The target was a MobA/MobL family protein from Stappiaceae, with the sequence: MSIQNDLRRAFELASLKREAKFILTPREWKTYQDIVKVHEARRVHEDKAYRNEFDTRVEMARRRIINEAGRKNKDLKPRFLGRDALNKDDINRQAVRDVQHAHHRRLAAIDKMQAREIKRLIDTCQHARAKSRQLHEDFSRAADRRSGIERRNKSEPQARQLHRSPSLKRSRQP

The starting design was a 77-residue minibinder, with the sequence: EEDIYELLDRISRLIDEIFEDVDDPATARRVDRIIAYIFDAFFEGSGGHGDGDPEIDPDTLRRLAEALREFLRRLRR

The predicted pose of the binder on its target:
């Protein structure tokens, strides 16, 4: 298991949730909340299943380990005194580790899907805003040509949070 | 002590808490860069790659958690 990848995924998900907080409208926020709720339910379900099915999962992992070892030994007679063979305790310990690892991979997969859905929502919403802004600008240009009125500034409909052309173009450099 | 999965969970919660306290986009971008820098500082020299059995030192994870906790404390000041 890659610890770095797990940490990067956690960072990415937190960053996406923060971005959603600043970008989404109240309507879009409802969709975000539904996404989060679905994936939280999936995590709770997997955690509950893991606890309830732990012994079964370990037994299935033991079978897999034993079958793999048997397949490797089929072509050769046992040439050891039993000390080289997988003993019962080693098999059980490996099976437990395998089950723990698989559980955490399932949780990581749920988190990865959540991040993908949140990013898709953010990208969709930002694209829709960009398109709406373009249509508004196109309509304003058509209105100006039709009326013959010289335009003094483009900041009018969005006045309050504007930061229209000058401040936007001068918006900061880090 | 804490096993690796508990440490990962604690680190994840710390990251969530750091972002919960951020209220504006400029600060959020600055925090984003700082956390990425902290991650890079802890993992660039780890050498957990390229040997057939990657190993993460639990002390490295503990120090990362402490660095994030200290950052959160300074952010809340």
């Amino acid at each position: 298991m890659s610890i770095q990848n797990d940490l990067r995924r956690a960072f990415e998900l937190a960053s996406l949730k923060r971005e959603a907080k600043f970008i989404l409208t109240p309507r879009e926020w409802k969709t975000y909340q539904d996404i989060v709720k679905v994936h939280e339910a999936r995590r709770v379900h997997e955690d509950k299943a893991y606890r309830n099915e732990f012994d079964t999962r370990v037994e299935m992992a033991r079978r897999r380990i034993i079958n793999e070892a048997g397949r490797k030994n089929k072509d050769l007679k046992p040439r050891f005194l039993g000390r080289d063979a997988l003993n019962k305790d080693d098999i059980n310990r490996q099976a437990v580790r395998d089950v723990q690892h698989a559980h955490h991979r399932r949780l990581a997969a749920i988190d990865k899907m959540q991040a993908r859905e949140i990013k898709r929502l953010i990208d969709t919403c930002q694209h829709a805003r960009a398109k709406s802004r373009q249509l508004h600008e196109d309509f304003s240009r058509a209105a100006d040509r039709r009326s013959g009125i010289e335009r003094r500034n483009k900041s009018e409909p969005q006045a309050r949070q504007l930061h229209r052309s000058p401040s936007l173009k001068r918006s900061r450099q880090p | 002590e804490e096993d690796i999965y508990e440490l990962l969970d604690r680190i994840s919660r710390l990251i969530d808490e750091i972002f919960e306290d951020v209220d504006d986009p400029a600060t959020a971008r600055r925090v984003d860069r700082i956390i990425a820098y902290i991650f890079d500082a802890f993992f660039e020299g780890s050498g957990g790659h390229g040997d057939g059995d990657p190993e993460i030192d639990p002390d490295t994870l503990r120090r990362l958690a402490e660095a994030l906790r200290e950052f959160l404390r300074r952010l809340r000041r």

The site lay mainly along the target's N-terminal helix, from Ile3 to Phe22, and extended to His101 and His104. The first two helices of the binder met a hydrophobic stretch formed by target Ile3, Leu7, Phe11 and Ala14, and reached on to Ser15, Arg18 and Phe22. All structures and binding effects described here were computed, and none was measured. Each step introduced one mutation into the parent sequence, meaning the best design up to that point.

The first step was Asp53 to Arg, and its predicted consequence for complex formation was negligible. Neither side chain at this loop position held a steady contact with the target. Elsewhere, binder Tyr5 gained a hydrogen bond to target His101 and binder Ala36 lost contact with target Phe11. The parent sequence was retained.

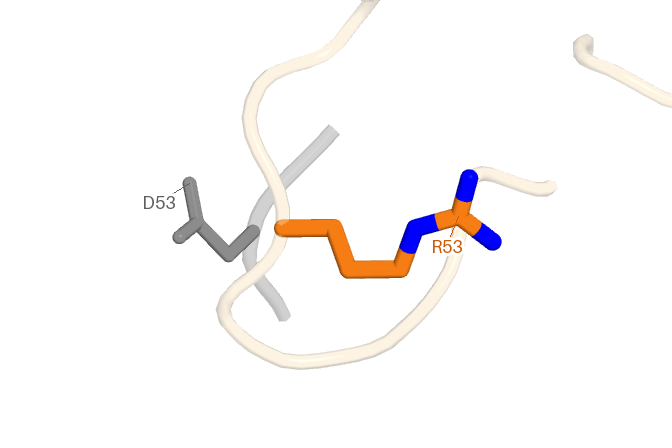
Asp53 to Arg, with the old side chain in gray and the new in orange; target residues, blue in the close-ups, were too distant to be drawn here. Here and below, any dashes link polar atoms that lie close in one sampled model; some don't hold up in repeat predictions, and the text doesn't count them.

When Ile15 was changed to Phe, the binder was predicted to bind the target better. In the first helix, isoleucine had rested against target Phe11, whereas phenylalanine reached both Phe11 and Ala10. The larger ring probably filled space left by the small alanine while keeping an aromatic neighbour. The changes at binder Tyr5 and Ala36 recurred, but had brought no benefit in the previous step. Phe15 was carried forward.

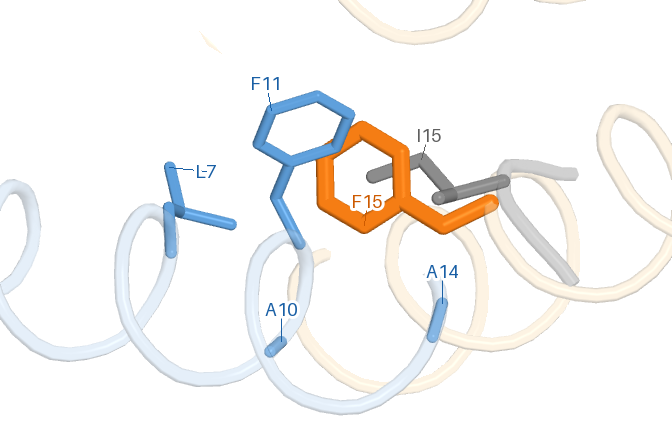
Ile15 to Phe, shown with target Leu7, Ala10, Phe11 and Ala14.

Val22 to Tyr made the design a worse binder in the prediction. This loop valine had formed a backbone hydrogen bond to target Arg18. Tyrosine lost that bond and only grazed target Lys21 and Phe22, which suggested that its bulk displaced the loop without finding useful packing in return. Valine was kept.

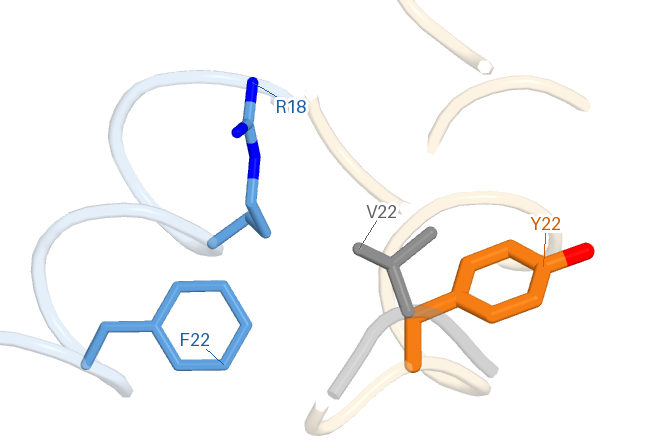
Val22 to Tyr, beside target Arg18 and Phe22.

For Phe19 to Ile, the computed consequence was a loss in binding. From the first helix, the ring had lain across target Phe11, Ala14, Ser15 and Arg18, and the residue also made a backbone hydrogen bond to Arg18. Isoleucine retained only the packing against Ala14 and Arg18. The shorter, branched side chain apparently could not span the same length of target helix, and the mutation was discarded.

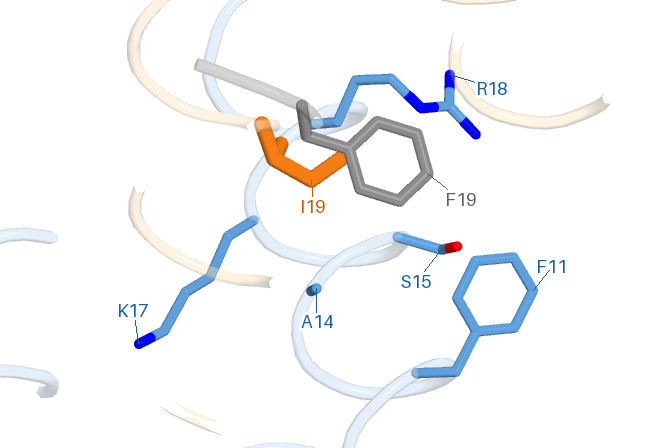
Phe19 to Ile, with target Phe11, Ala14, Ser15, Lys17 and Arg18.

With Leu64 changed to Lys, the binder was expected to bind far worse. This leucine in the third helix had made only marginal contact with target Leu7, and the variant could not be placed reliably on the target. So small a contact hardly explained the loss. The leucine may instead have supported the binder's hydrophobic core, where a charge would be costly to bury. It remained in the parent sequence.

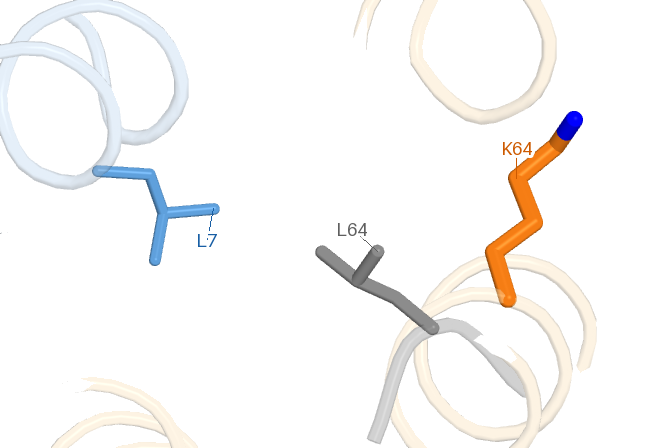
Leu64 to Lys near target Leu7, with the variant superimposed on the pose of the parent.

Asp32 to Lys improved the predicted binding. In the parent sequence, this aspartate in the second helix formed a hydrogen bond to target Ser15; its salt bridge to Arg18, present in the starting design, was already absent. Lysine lay against target Phe11 instead. Its long aliphatic stem may have suited the aromatic surface better than a short carboxylate suited the serine. Lys32 joined Phe15 in the parent sequence.

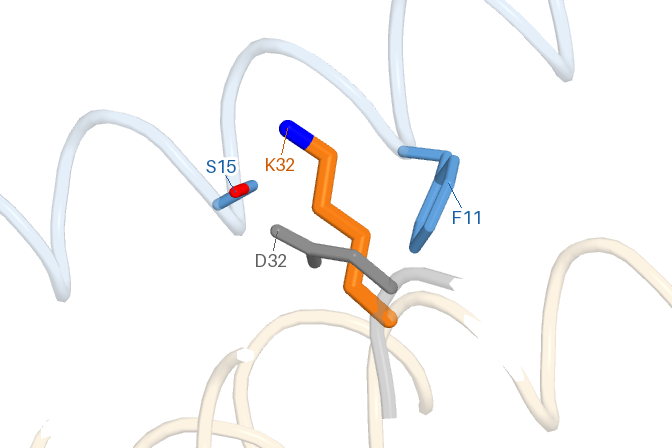
Asp32 to Lys, shown with target Phe11 and Ser15.

The next step, Phe43 to Asn, had little consequence for modelled complex formation. The loop phenylalanine had contacted target Gln4 and Leu7, and asparagine kept only Gln4. Binder Leu61 came into contact with Leu7 at the same time, perhaps compensating for the missing ring. The mutation was not adopted.

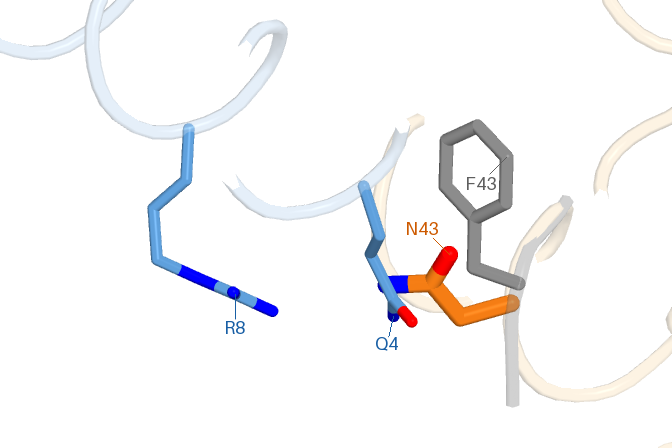
Phe43 to Asn near target Gln4 and Arg8, with the parent binder superimposed on the new pose.

When Ile56 was changed to Leu, the binder was predicted to bind about equally well. Both isomers packed from the loop against target Ile3, so this hydrophobic contact seemed indifferent to where the side chain branched. Isoleucine stayed.

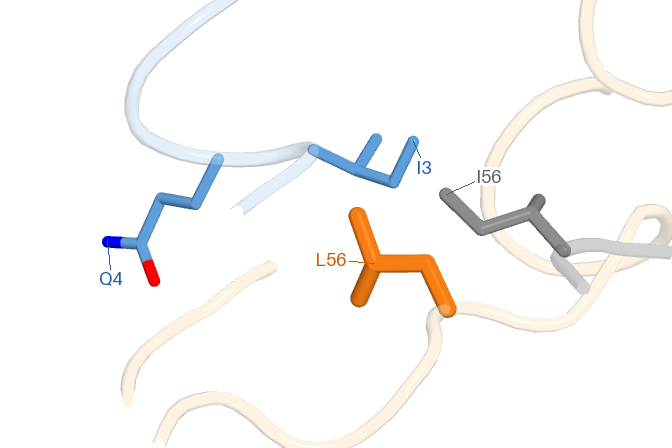
Ile56 to Leu, beside target Ile3 and Gln4.

Ala28 to Phe strengthened the computed binding. Alanine, in the second helix, had scarcely reached target Phe22, whereas phenylalanine packed against Ser15, Arg18, Glu19 and Phe22. The ring appeared to occupy a vacant stretch of the interface, where it could meet another aromatic ring and the methylene groups of polar side chains. Phe28 was carried forward with Phe15 and Lys32.

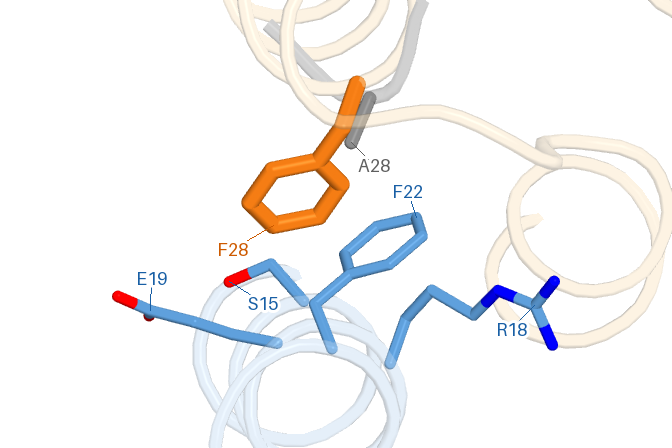
Ala28 to Phe, with target Ser15, Arg18, Glu19 and Phe22.

Ile56 to Leu was then made in the new parent sequence, again with no clear consequence for predicted binding. Here isoleucine contacted target Ile3 and Gln4, while leucine merely brushed Ile3. Binder Lys32 also lost a contact it had acquired with target Ser15. These losses seemed to matter little, and the parent sequence was unchanged.

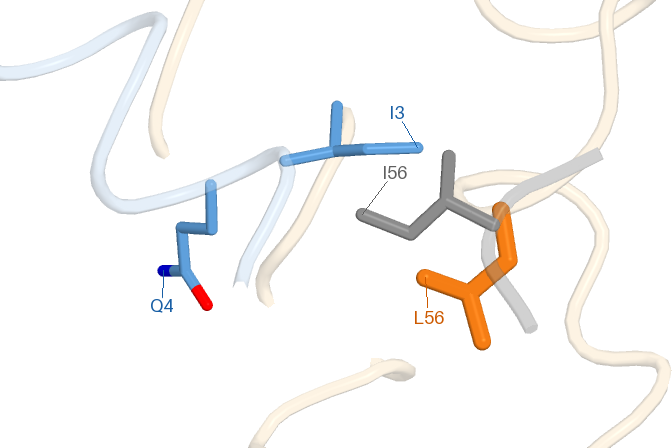
Ile56 to Leu in the parent carrying Phe28, shown with target Ile3 and Gln4.

With Asp23 changed to Asn, the binder was expected to bind much as before. The salt bridge from this loop residue to target Arg18 became a hydrogen bond, suggesting that a neutral amide could stand in for the carboxylate. The bond between binder Tyr5 and target His101, by then absent from the parent, reappeared. Aspartate was retained.

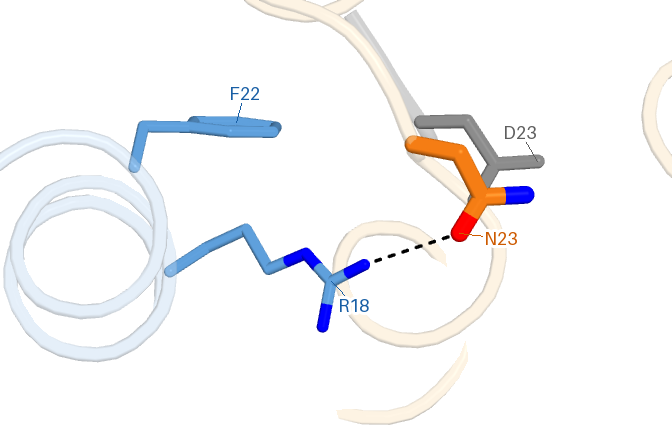
Asp23 to Asn, beside target Arg18 and Phe22.

Ile35 to Met left the modelled binding about the same. Both side chains extended from the second helix onto target Phe11, as was plausible for hydrophobic residues of similar size. Binder Tyr5 gained its bond to target His101, and binder Lys32 lost contact with target Ser15. The mutation was not carried forward.

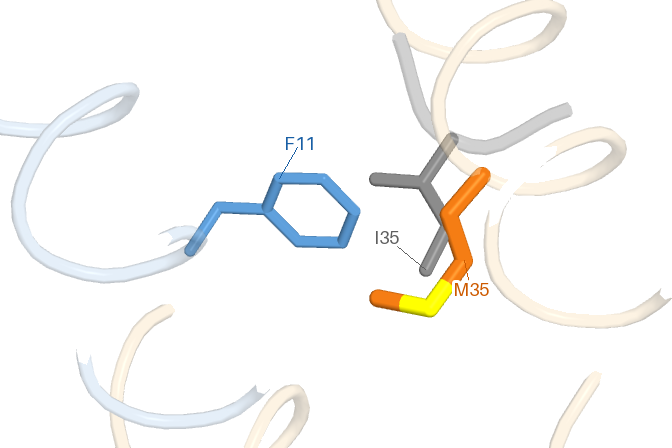
Ile35 to Met, shown with target Phe11.

For Pro25 to Ile, the predicted effect on complex formation was neutral. Near the start of the second helix, either residue presented a nonpolar surface to target Phe22, and isoleucine added no steady partner. Binder Tyr5 again bonded to target His101. Proline was kept.

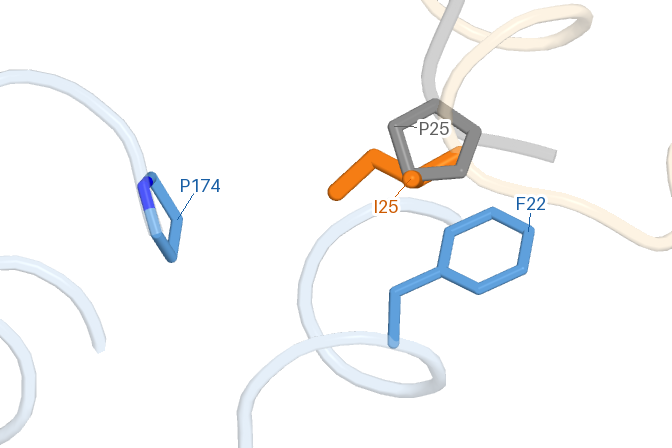
Pro25 to Ile, with target Phe22 and Pro174.

When Asp23 was changed to Lys, the computed binding was comparable to that of the parent sequence. The salt bridge to target Arg18 disappeared, and lysine made only glancing contact with Arg18 and Phe22. Binder Val22 settled against target Phe22, and the Tyr5 hydrogen bond returned. Together with the asparagine variant, this implied that the salt bridge was dispensable, although the new contacts may have offset its loss. The parent sequence stood.

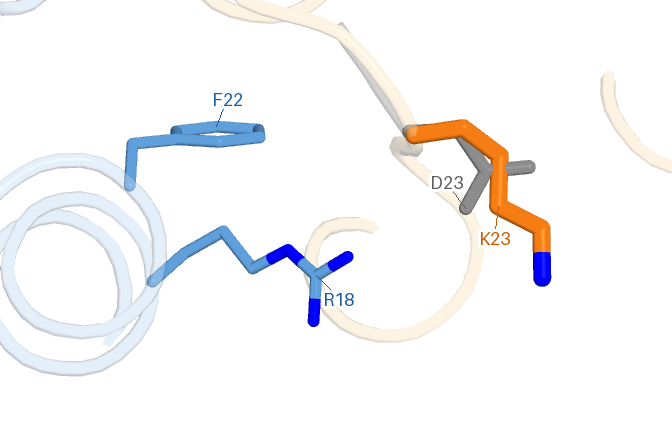
Asp23 to Lys, shown with target Arg18 and Phe22.

Gly47 to Ala made no appreciable difference to predicted binding. The loop glycine had only skimmed target Gln4, and alanine had no persistent partner, consistent with a position at the edge of the site. Binder Tyr5 bonded to target His101 here too. Glycine was retained.

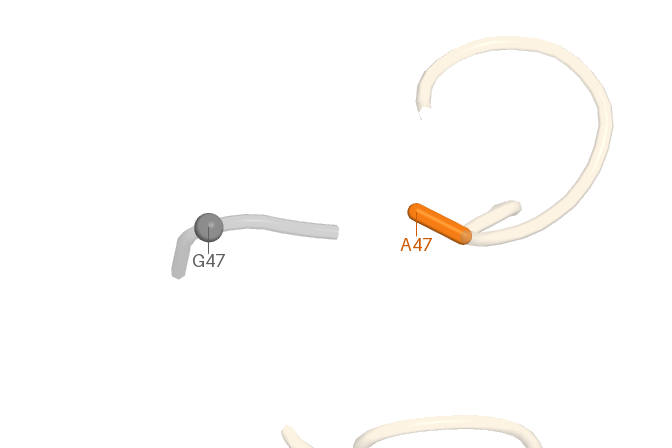
Gly47 to Ala, with the parent binder superimposed on the new pose and no target residue near enough to be drawn.

Gly52 to Asp had no evident consequence for modelled complex formation. This loop position made no lasting contact with the target before or after, so the added charge probably faced solvent. The mutation was set aside.

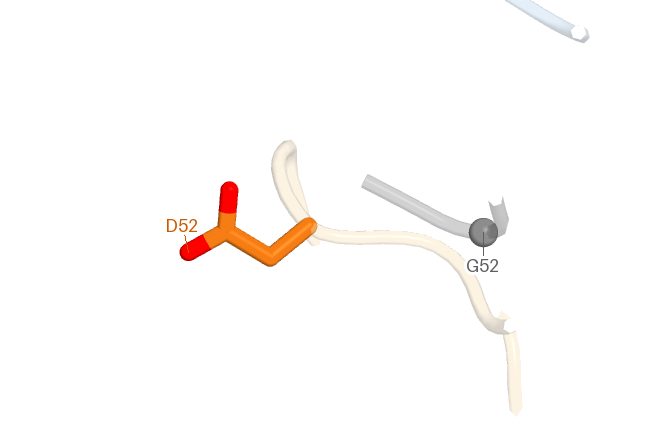
Gly52 to Asp, with the parent binder overlaid on the new pose and no target residue within drawing range.

With Ser46 changed to Leu, the binder was expected to bind about as well as its parent. Serine had lightly touched target Gln4 and Arg8 from the loop, but leucine found no stable contact, perhaps because no hydrophobic surface lay within reach. The bond from binder Tyr5 to target His101 appeared once more, and serine was kept.

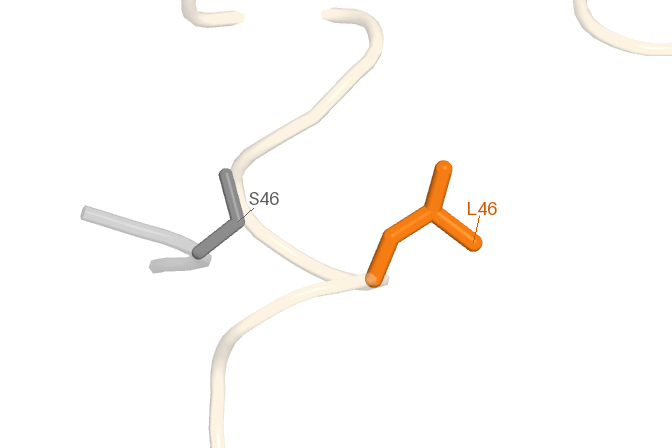
Ser46 to Leu, with the parent binder superimposed on the new pose and no target residue close enough to be shown.

Leu61 to Val left the predicted binding essentially unchanged. Leucine, in the third helix, had packed against target Ile3, which the shorter valine only just reached. Close contact at this position therefore seemed to contribute little, and the parent sequence was retained.

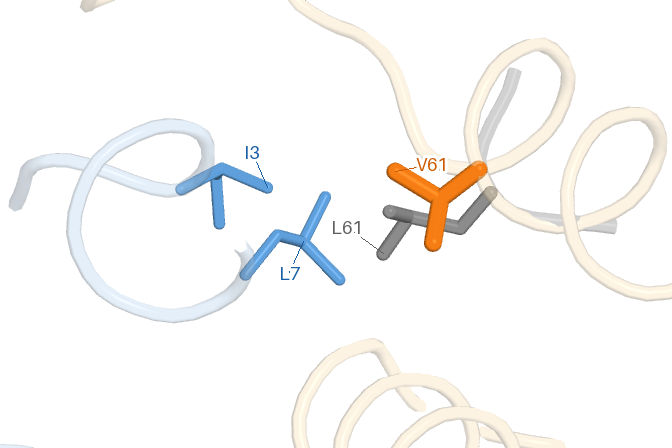
Leu61 to Val, beside target Ile3 and Leu7.

The best design overall combined Ile15 to Phe, Asp32 to Lys and Ala28 to Phe. It was predicted to bind far better than the starting design, and its interface was modelled with confidence. Its sequence was: EEDIYELLDRISRLFDEIFEDVDDPATFRRVKRIIAYIFDAFFEGSGGHGDGDPEIDPDTLRRLAEALREFLRRLRR

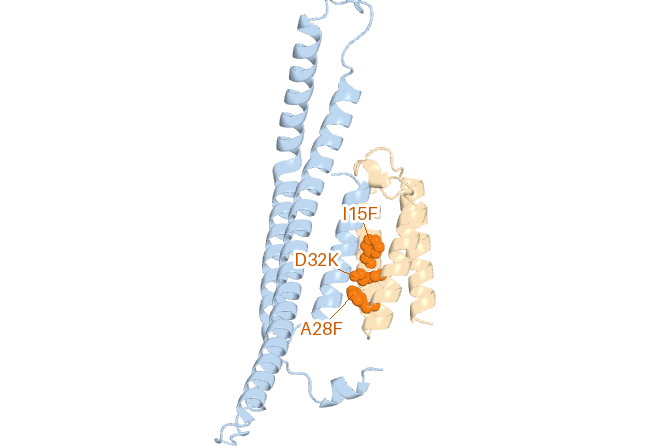
The final complex, with the target in pale blue, the binder in pale orange, and binder Phe15, Phe28 and Lys32 as orange spheres.

Taken together, the predictions favored broad nonpolar coverage of the target helix from Ala10 to Phe22. Phenylalanine was preferred to the smaller residue compared at each of three binder positions: 15, against target Ala10 and Phe11; 19, across Phe11, Ala14, Ser15 and Arg18; and 28, against Ser15, Arg18, Glu19 and Phe22. At binder position 32, a lysine lying along target Phe11 and Ser15 was preferred to a hydrogen-bonding aspartate. Binder Leu8, Ile11 and Phe39 covered the region around target Leu7, although their importance was not tested.

The predictions disfavored replacing the ring at binder position 19 with isoleucine, placing a charged lysine at the probably buried position 64, and introducing a bulky tyrosine at position 22, where valine preserved a backbone hydrogen bond to target Arg18. They tolerated nonpolar exchanges at binder positions 25, 35, 56 and 61, and showed no benefit from the changes at loop positions 23, 43, 46, 47, 52 and 53. What they rewarded on this target was a long or aromatic side chain projecting from a binder helix onto the surface around target Phe11, Ser15 and Arg18.